# Mutating a minibinder against a Flavobacteriales thioesterase

The target is a thioesterase from Flavobacteriales bacterium.

Target sequence: MYQKTHTEFFRIRYGETDRMGYAYYGHYAEFFEVARVEFLRKAGLSYKELEERGFLLPVYSYNVKFYKPAFYDDVITVEVKLTEVKASRLVFGYKTFNQDGIQLNEAQTTLVMVSKENGKPTRIPVFFRKLIFGE

Starting binder: MELLAKFEANHGGENAEILVEKDGDKYFLIIKFESGLIWNIEVAGLKVSVEEDYVHFYWRDGDDWVLLLSVPRRNIKKIITYDKSVFN

Modelled complex:
């Protein structure tokens, strides 16, 4: 899964926009979360399975740079990629495009592997590293 | 990096600091949650409108102002202004 791109599509709904028809920024965090969750699921690991094994993967930081807004009824494409793997941290990169191929934003989330037992950061477990690197 | 304004607020169900910062031509809306989560949003321009019921944060797309974030006034505990030019 490392460095591979996964894609999700979203249609911008009226309730996701302001009075001018622009998508509200908070929904992008939700779109990125959906894309990340599905990326991991397709690679063989759901968040539920991670939790059942005694781990949590909370977001530590979220960075986004906005270039252009999305409008009501636009179909946006969110590309997600696992771009960096450290001892206890994963970095996902995102790019969003509208139906015309215009890049709307780029973003990054840093997630920290956390042990459910003690609530503290822990090393990414071997079973997950094997999935990341295809081992 | 220049701090323009700071808002102490309840946001997303927890205490947070909302910071408006500038670095050259770039503007940043930074939300630091008490949980340790940090959101950092970079835009080409930013303005703040303090209204009766809401504080609205807008980002600039060319000649247009696009809503970025709205925070209910009742959730704002403190506003510290360092540069009034960011306000309407």

All structures and binding effects here were computed rather than measured, so they may be mistaken.

## The paired strand and its surroundings

Round 1 combined G12R, I38P and L69M, and the predicted grip on the target loosened. Binder Ile38, on strand 4, had formed backbone hydrogen bonds with target Tyr60 and Tyr62, and proline kept only the latter. Proline lacks an amide hydrogen and may have distorted the pairing, though it was not tested alone. Binder Arg12 only grazed the target, and Met69 lay against target Tyr25 as leucine had.

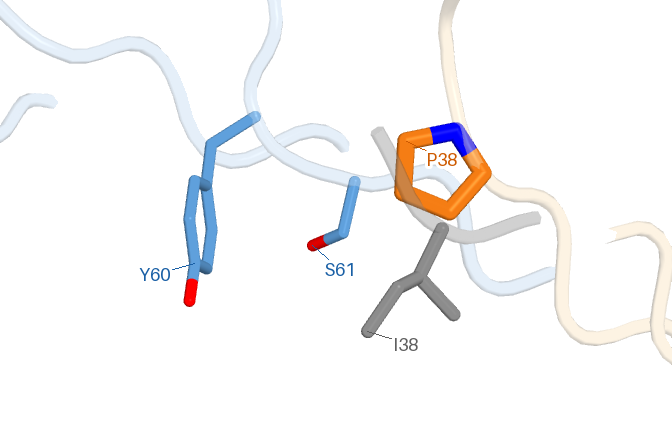
I38P near target Tyr60 and Ser61, with the old side chain gray, the new one orange and target residues blue. Each close-up shows one of several predicted models, with close polar atoms joined by dashes; the text follows the consensus of the predictions, so the two can differ.

Round 2 tried I31F and D61P, giving a predicted binder about as good as the current lead, still the starting design. Binder position 61, on strand 6, lost its salt bridge to target Lys68 but stayed against Pro69, suggesting that the bridge was dispensable. Binder Phe31, on strand 3, lost isoleucine's faint contact with target Tyr25.

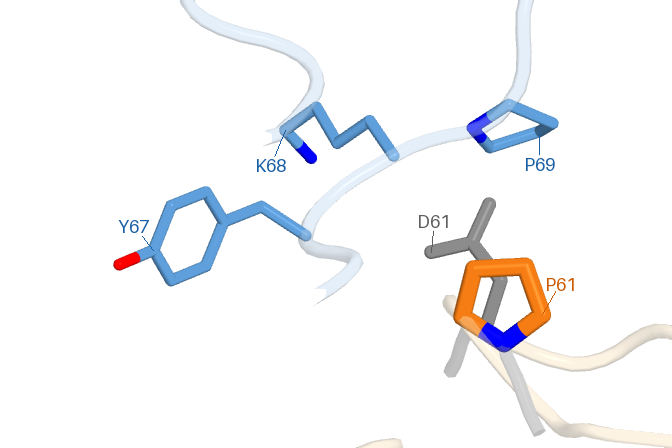
D61P beside target Tyr67, Lys68 and Pro69.

In round 3, I38G, N40H and L68F appeared highly detrimental to predicted binding. No reliable bound structure emerged, so only the old contacts offered clues. Binder Ile38 and Asn40 had paired with the target backbone, Asn40 also hydrogen-bonded to target Asn63, and binder Leu68 had rested on target Tyr25 and Phe66. Flexible glycine may have weakened the strand, but the three effects could not be separated.

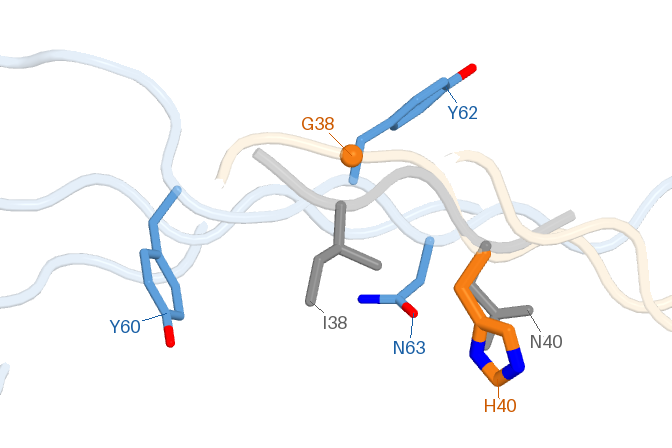
N40H and I38G laid onto the earlier design's pose, with target Tyr60, Tyr62 and Asn63.

## The aromatic patch around target Tyr25

In round 4, W39M, V43I and L68Y made the binder much less sticky in the model. Binder Trp39 had spanned target Tyr25, Ala29 and Tyr62, whereas the slimmer methionine missed Ala29. Binder Ile43 only brushed target Phe66, and binder Tyr68 lost target Tyr25. Poorer nonpolar packing probably outweighed the gains, which included a hydrogen bond from binder His11 to target Tyr25.

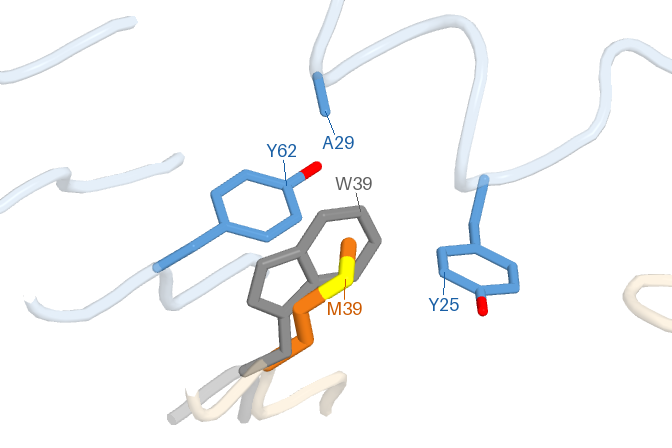
W39M among target Tyr25, Ala29 and Tyr62.

After I31M and L37F in round 5, predicted binding was on par with the current lead. Binder Leu37 had touched only target Val59, while the phenylalanine ring stretched from Val59 to Tyr62. Binder Met31 remained marginal to target Tyr25. Wider contact brought no evident benefit.

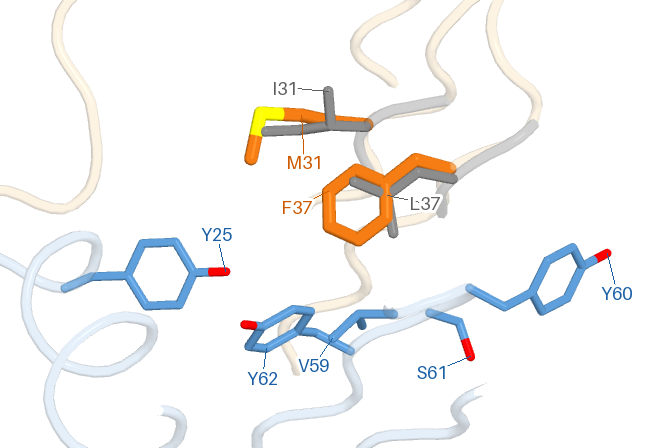
L37F and I31M with target Tyr25 and Val59 through Tyr62.

With I31T and L68Q in round 6, the binder was predicted to bind worse. Binder Gln68, on strand 7, hydrogen-bonded to the backbone of target Ala23 and Tyr25 but gave up Phe66, and binder Thr31 made no lasting contact. Binder Trp59 also left target Tyr67, Lys68 and Pro69 for Tyr25. The new polar bonds apparently did not repay the disturbed packing.

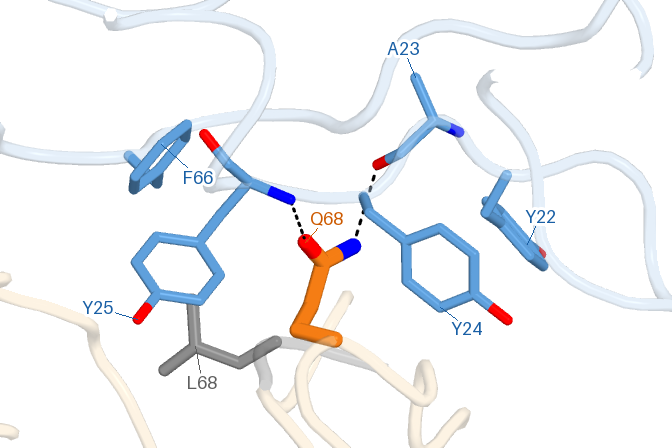
L68Q with target Tyr22 through Tyr25 and Phe66.

Round 7 brought I31Q, L37F and L68F, and the modelled grip weakened. Binder Phe68 kept target Tyr25 but lost Phe66, binder Phe37 shifted off target Val59, and binder Leu67 lost target Asp18. Binder Gln31 remained peripheral. Since L37F had been tolerated in round 5, suspicion fell on the other two mutations, perhaps on a ring fitting poorly where leucine had sat.

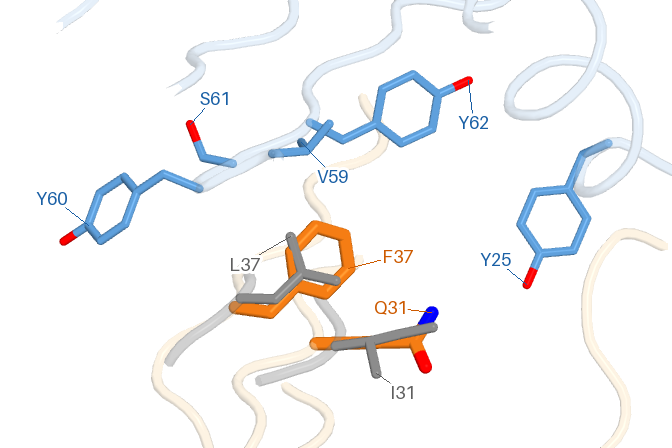
L37F and I31Q near target Tyr25 and Val59 through Tyr62.

## The rim and the center of the interface

Round 8's variant, carrying K6E, D61H and L69A, was computed to bind about as well as the current lead. Binder His61 lay against target Lys68 and Pro69 without the salt bridge, echoing round 2. Binder Ala69 no longer reached target Tyr25, and binder position 6 had no lasting contact before or after. Neither lost interaction seemed essential.

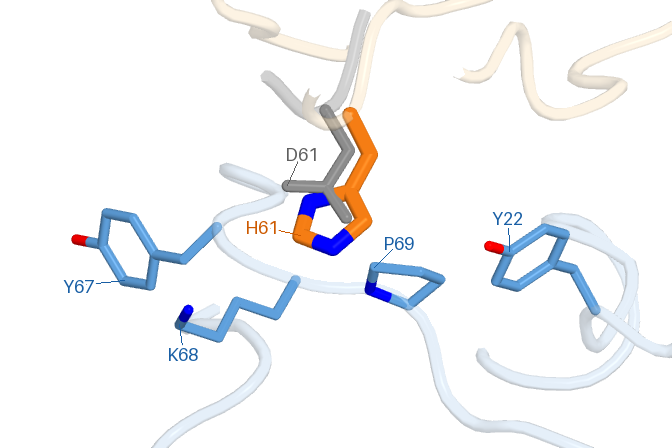
D61H with target Tyr22, Tyr67, Lys68 and Pro69.

In round 9, I38T and L69M appeared inconsequential for predicted binding. Binder Thr38 lost the backbone bond to target Tyr60, just as proline had, and binder Met69 left target Tyr25. That missing bond alone therefore could not explain round 1. Threonine, branched like isoleucine, suits a strand and may have preserved its shape.

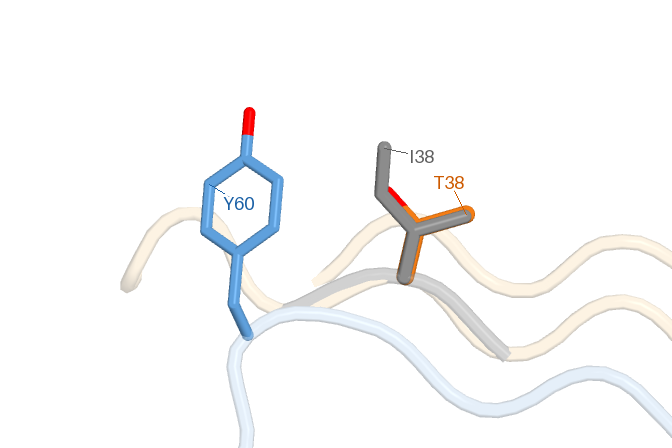
I38T beside target Tyr60.

I31G and L68R, in round 10, left the binder far less sticky by prediction, with no dependable bound arrangement. Arginine put a charge where binder Leu68 had met the rings of target Tyr25 and Phe66, and glycine removed a side chain from binder strand 3. Either could have been responsible.

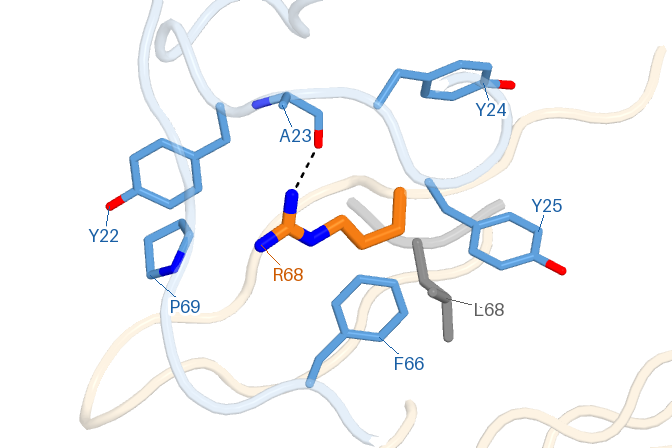
L68R with target Tyr22 through Tyr25, Phe66 and Pro69.

## Target Lys65 and the neighboring rings

After K26D and E42I in round 11, predicted binding was better than that of the current lead. Binder Lys26 had sat near the like charge of target Lys65, and aspartate formed a salt bridge there instead. Binder Ile42 lost glutamate's bridge to that lysine but still lay against it and kept the backbone bonds to target Val64 and Phe66. Relieved repulsion may have helped, though neither mutation was isolated. Both were carried forward in the new lead.

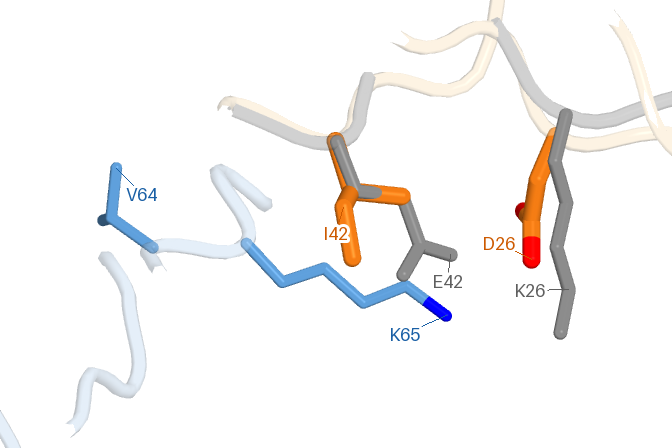
E42I and K26D near target Val64 and Lys65.

With I41D and L69I in round 12, the binder was expected to bind far worse, and the model found no trustworthy pose. Binder Ile41 had nestled among target Tyr25, Val64 and Phe66, a greasy site where burying a carboxylate should be costly. That seemed the likelier cause, since binder position 69 had already tolerated alanine and methionine.

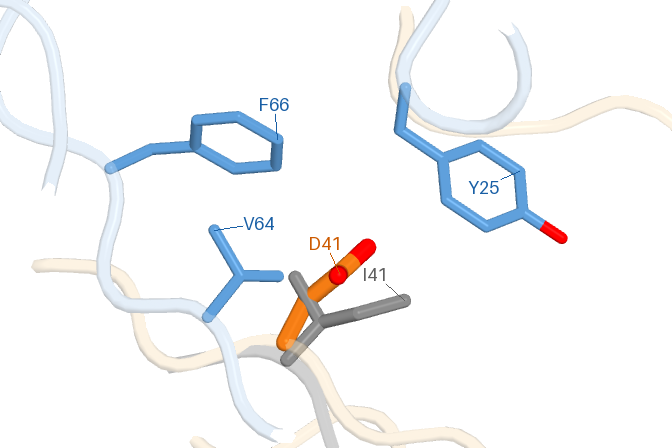
I41D laid onto the earlier design's pose, with target Tyr25, Val64 and Phe66.

Round 13 introduced I38L, W39R and L69R, and the predicted grip loosened sharply. Binder Leu38 kept both backbone bonds, and binder Arg69 added a hydrogen bond to target Tyr25. Binder Arg39, however, retained only target Tyr62, losing tryptophan's contacts with Tyr25, Gly26 and Ala29. Together with round 4, this suggested that the site needs a broad ring.

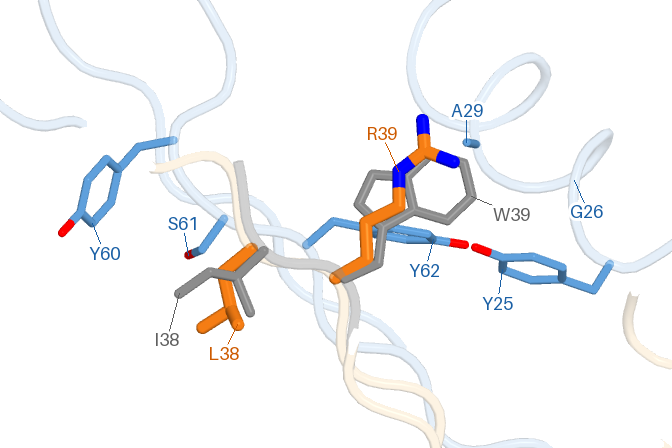
W39R and I38L with target Tyr25, Gly26, Ala29 and Tyr60 through Tyr62.

The round 14 variant, N40Q with I42Q, was a worse predicted binder than the current lead. Both positions kept their backbone pairing, but the longer binder Gln40 lost asparagine's hydrogen bond to target Asn63. Binder Gln42 still touched target Lys65, yet binder Asp26 lost its bridge to that lysine, and binder Ile38 its bond to target Tyr60. These losses may have added up.

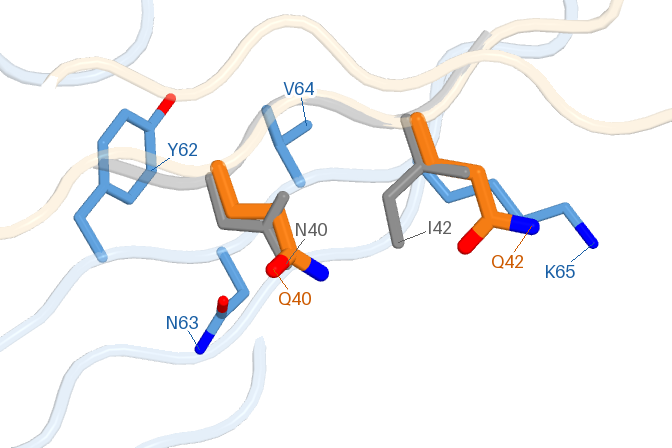
N40Q and I42Q along target Tyr62 through Lys65.

Round 15's I41V, L67Q and L68Q appeared very harmful to computed binding. Binder Val41 kept all of isoleucine's partners, whereas binder Gln67 lost target Tyr24 and only skimmed Asp18. Binder Gln68 traded packing for hydrogen bonds to the target backbone, and binder Trp59 again left target Tyr67 through Pro69. This repeat of round 6 pointed toward the glutamines.

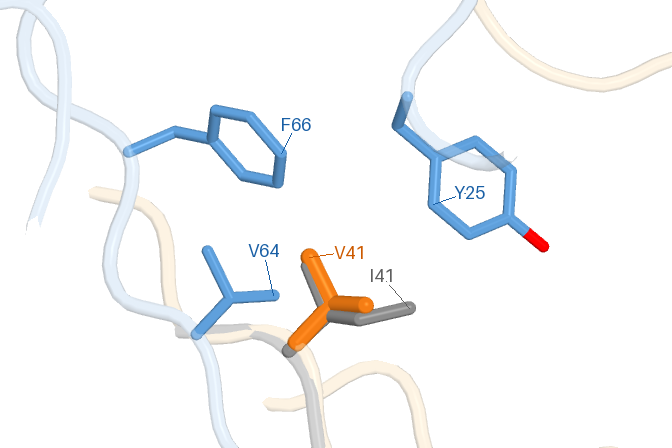
I41V among target Tyr25, Val64 and Phe66.

## The target loops and nearby charges

In round 16, W59Y and L69Y rendered the modelled binder far less sticky. Binder Trp59 had covered target Phe66 through Pro69, a stretch that the smaller tyrosine only brushed. Binder Tyr69 gained target Gly21, but binder Val43 lost target Phe66 and binder Leu68 lost target Tyr25. Reduced coverage at 59 or crowding at 69 could account for this.

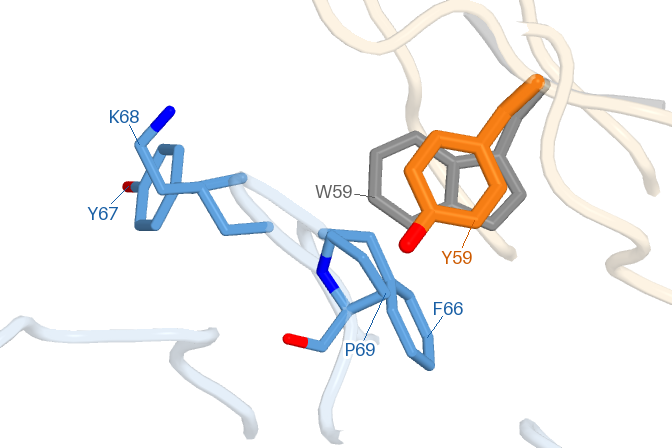
W59Y beside target Phe66 through Pro69.

After D26K, F33Y and I42E in round 17, predicted binding surpassed that of the current lead, and all three were carried forward. Two of them undid round 11, so the salt bridge to target Lys65 returned from binder position 26 to Glu42. Binder Tyr33, on strand 3, lightly touched target Tyr25, where phenylalanine had made no stable contact. Binder Leu37 gained target Tyr62 and binder Trp39 gained target Val64, while binder Ile41, Leu68 and Leu69 shed some packing. These mixed shifts did not clearly explain the gain.

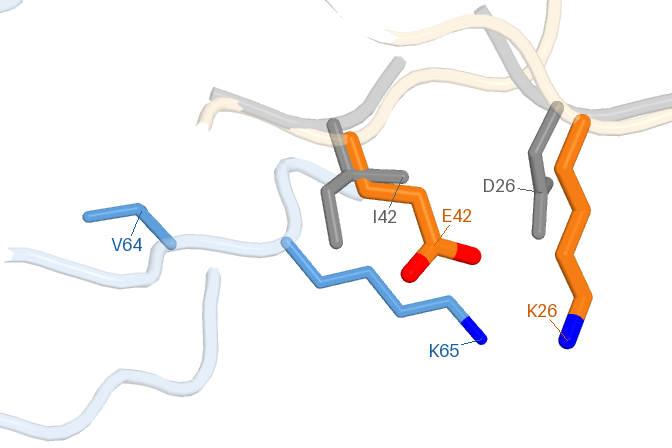
I42E and D26K near target Val64 and Lys65.

With E21V, D53E and D64E in round 18, the binder was predicted to bind about as well as before, and the lead stayed. The longer binder Glu64 turned a glancing contact with target Tyr22 into a hydrogen bond, perhaps too exposed to water to matter. Binder positions 21 and 53 had no lasting target contact in either form.

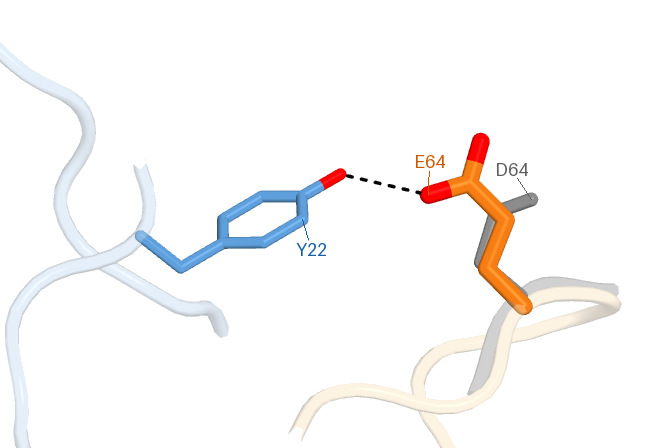
D64E beside target Tyr22.

## What this target wants

The best design came from round 17: MELLAKFEANHGGENAEILVEKDGDKYFLIIKYESGLIWNIEVAGLKVSVEEDYVHFYWRDGDDWVLLLSVPRRNIKKIITYDKSVFN

Its interface was modelled with confidence, and it was predicted to bind far better than the starting design. The only net difference was F33Y, so that comparison isolated this mutation. Its slight contact did not explain so large a gain, and the added hydroxyl may have acted indirectly.

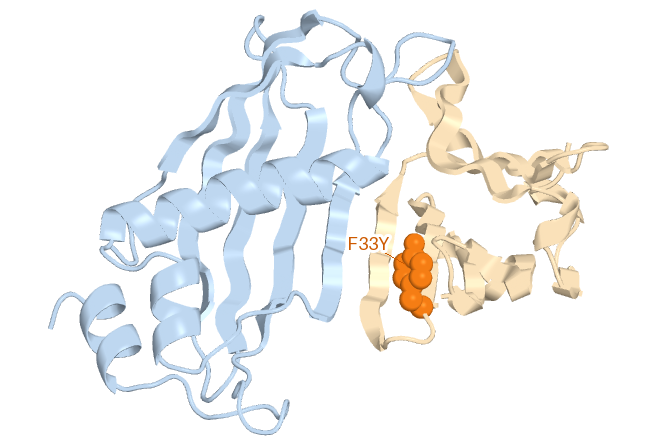
The final complex, with the target pale blue, the binder pale orange and the side chain that differs from the start as orange spheres.

The predictions favor a binder whose residues 38, 40 and 42 pair backbone to backbone with target Tyr60 through Phe66. Binder position 38 accepts isoleucine or threonine, and Asn40 suits target Asn63. Both improved designs offered target Lys65 an acidic partner, from binder position 26 or 42.

Around that strand, they favor nonpolar cover for the target's rings: binder Trp39 over target Tyr25, Ala29 and Tyr62, binder Ile41 and Val43 against target Phe66, binder Leu68 against target Tyr25, and binder Trp59 along target Phe66 through Pro69. Tyrosine is preferred to phenylalanine at binder position 33, while positions 37, 61 and 69 tolerate some variation.

Although these changes were only tested in combinations, the predictions argue against proline or glycine at binder position 38, replacing either interface tryptophan, a charge at 41, and polar, charged or aromatic substitutes for Leu68. Extra hydrogen bonds did not make up for lost packing.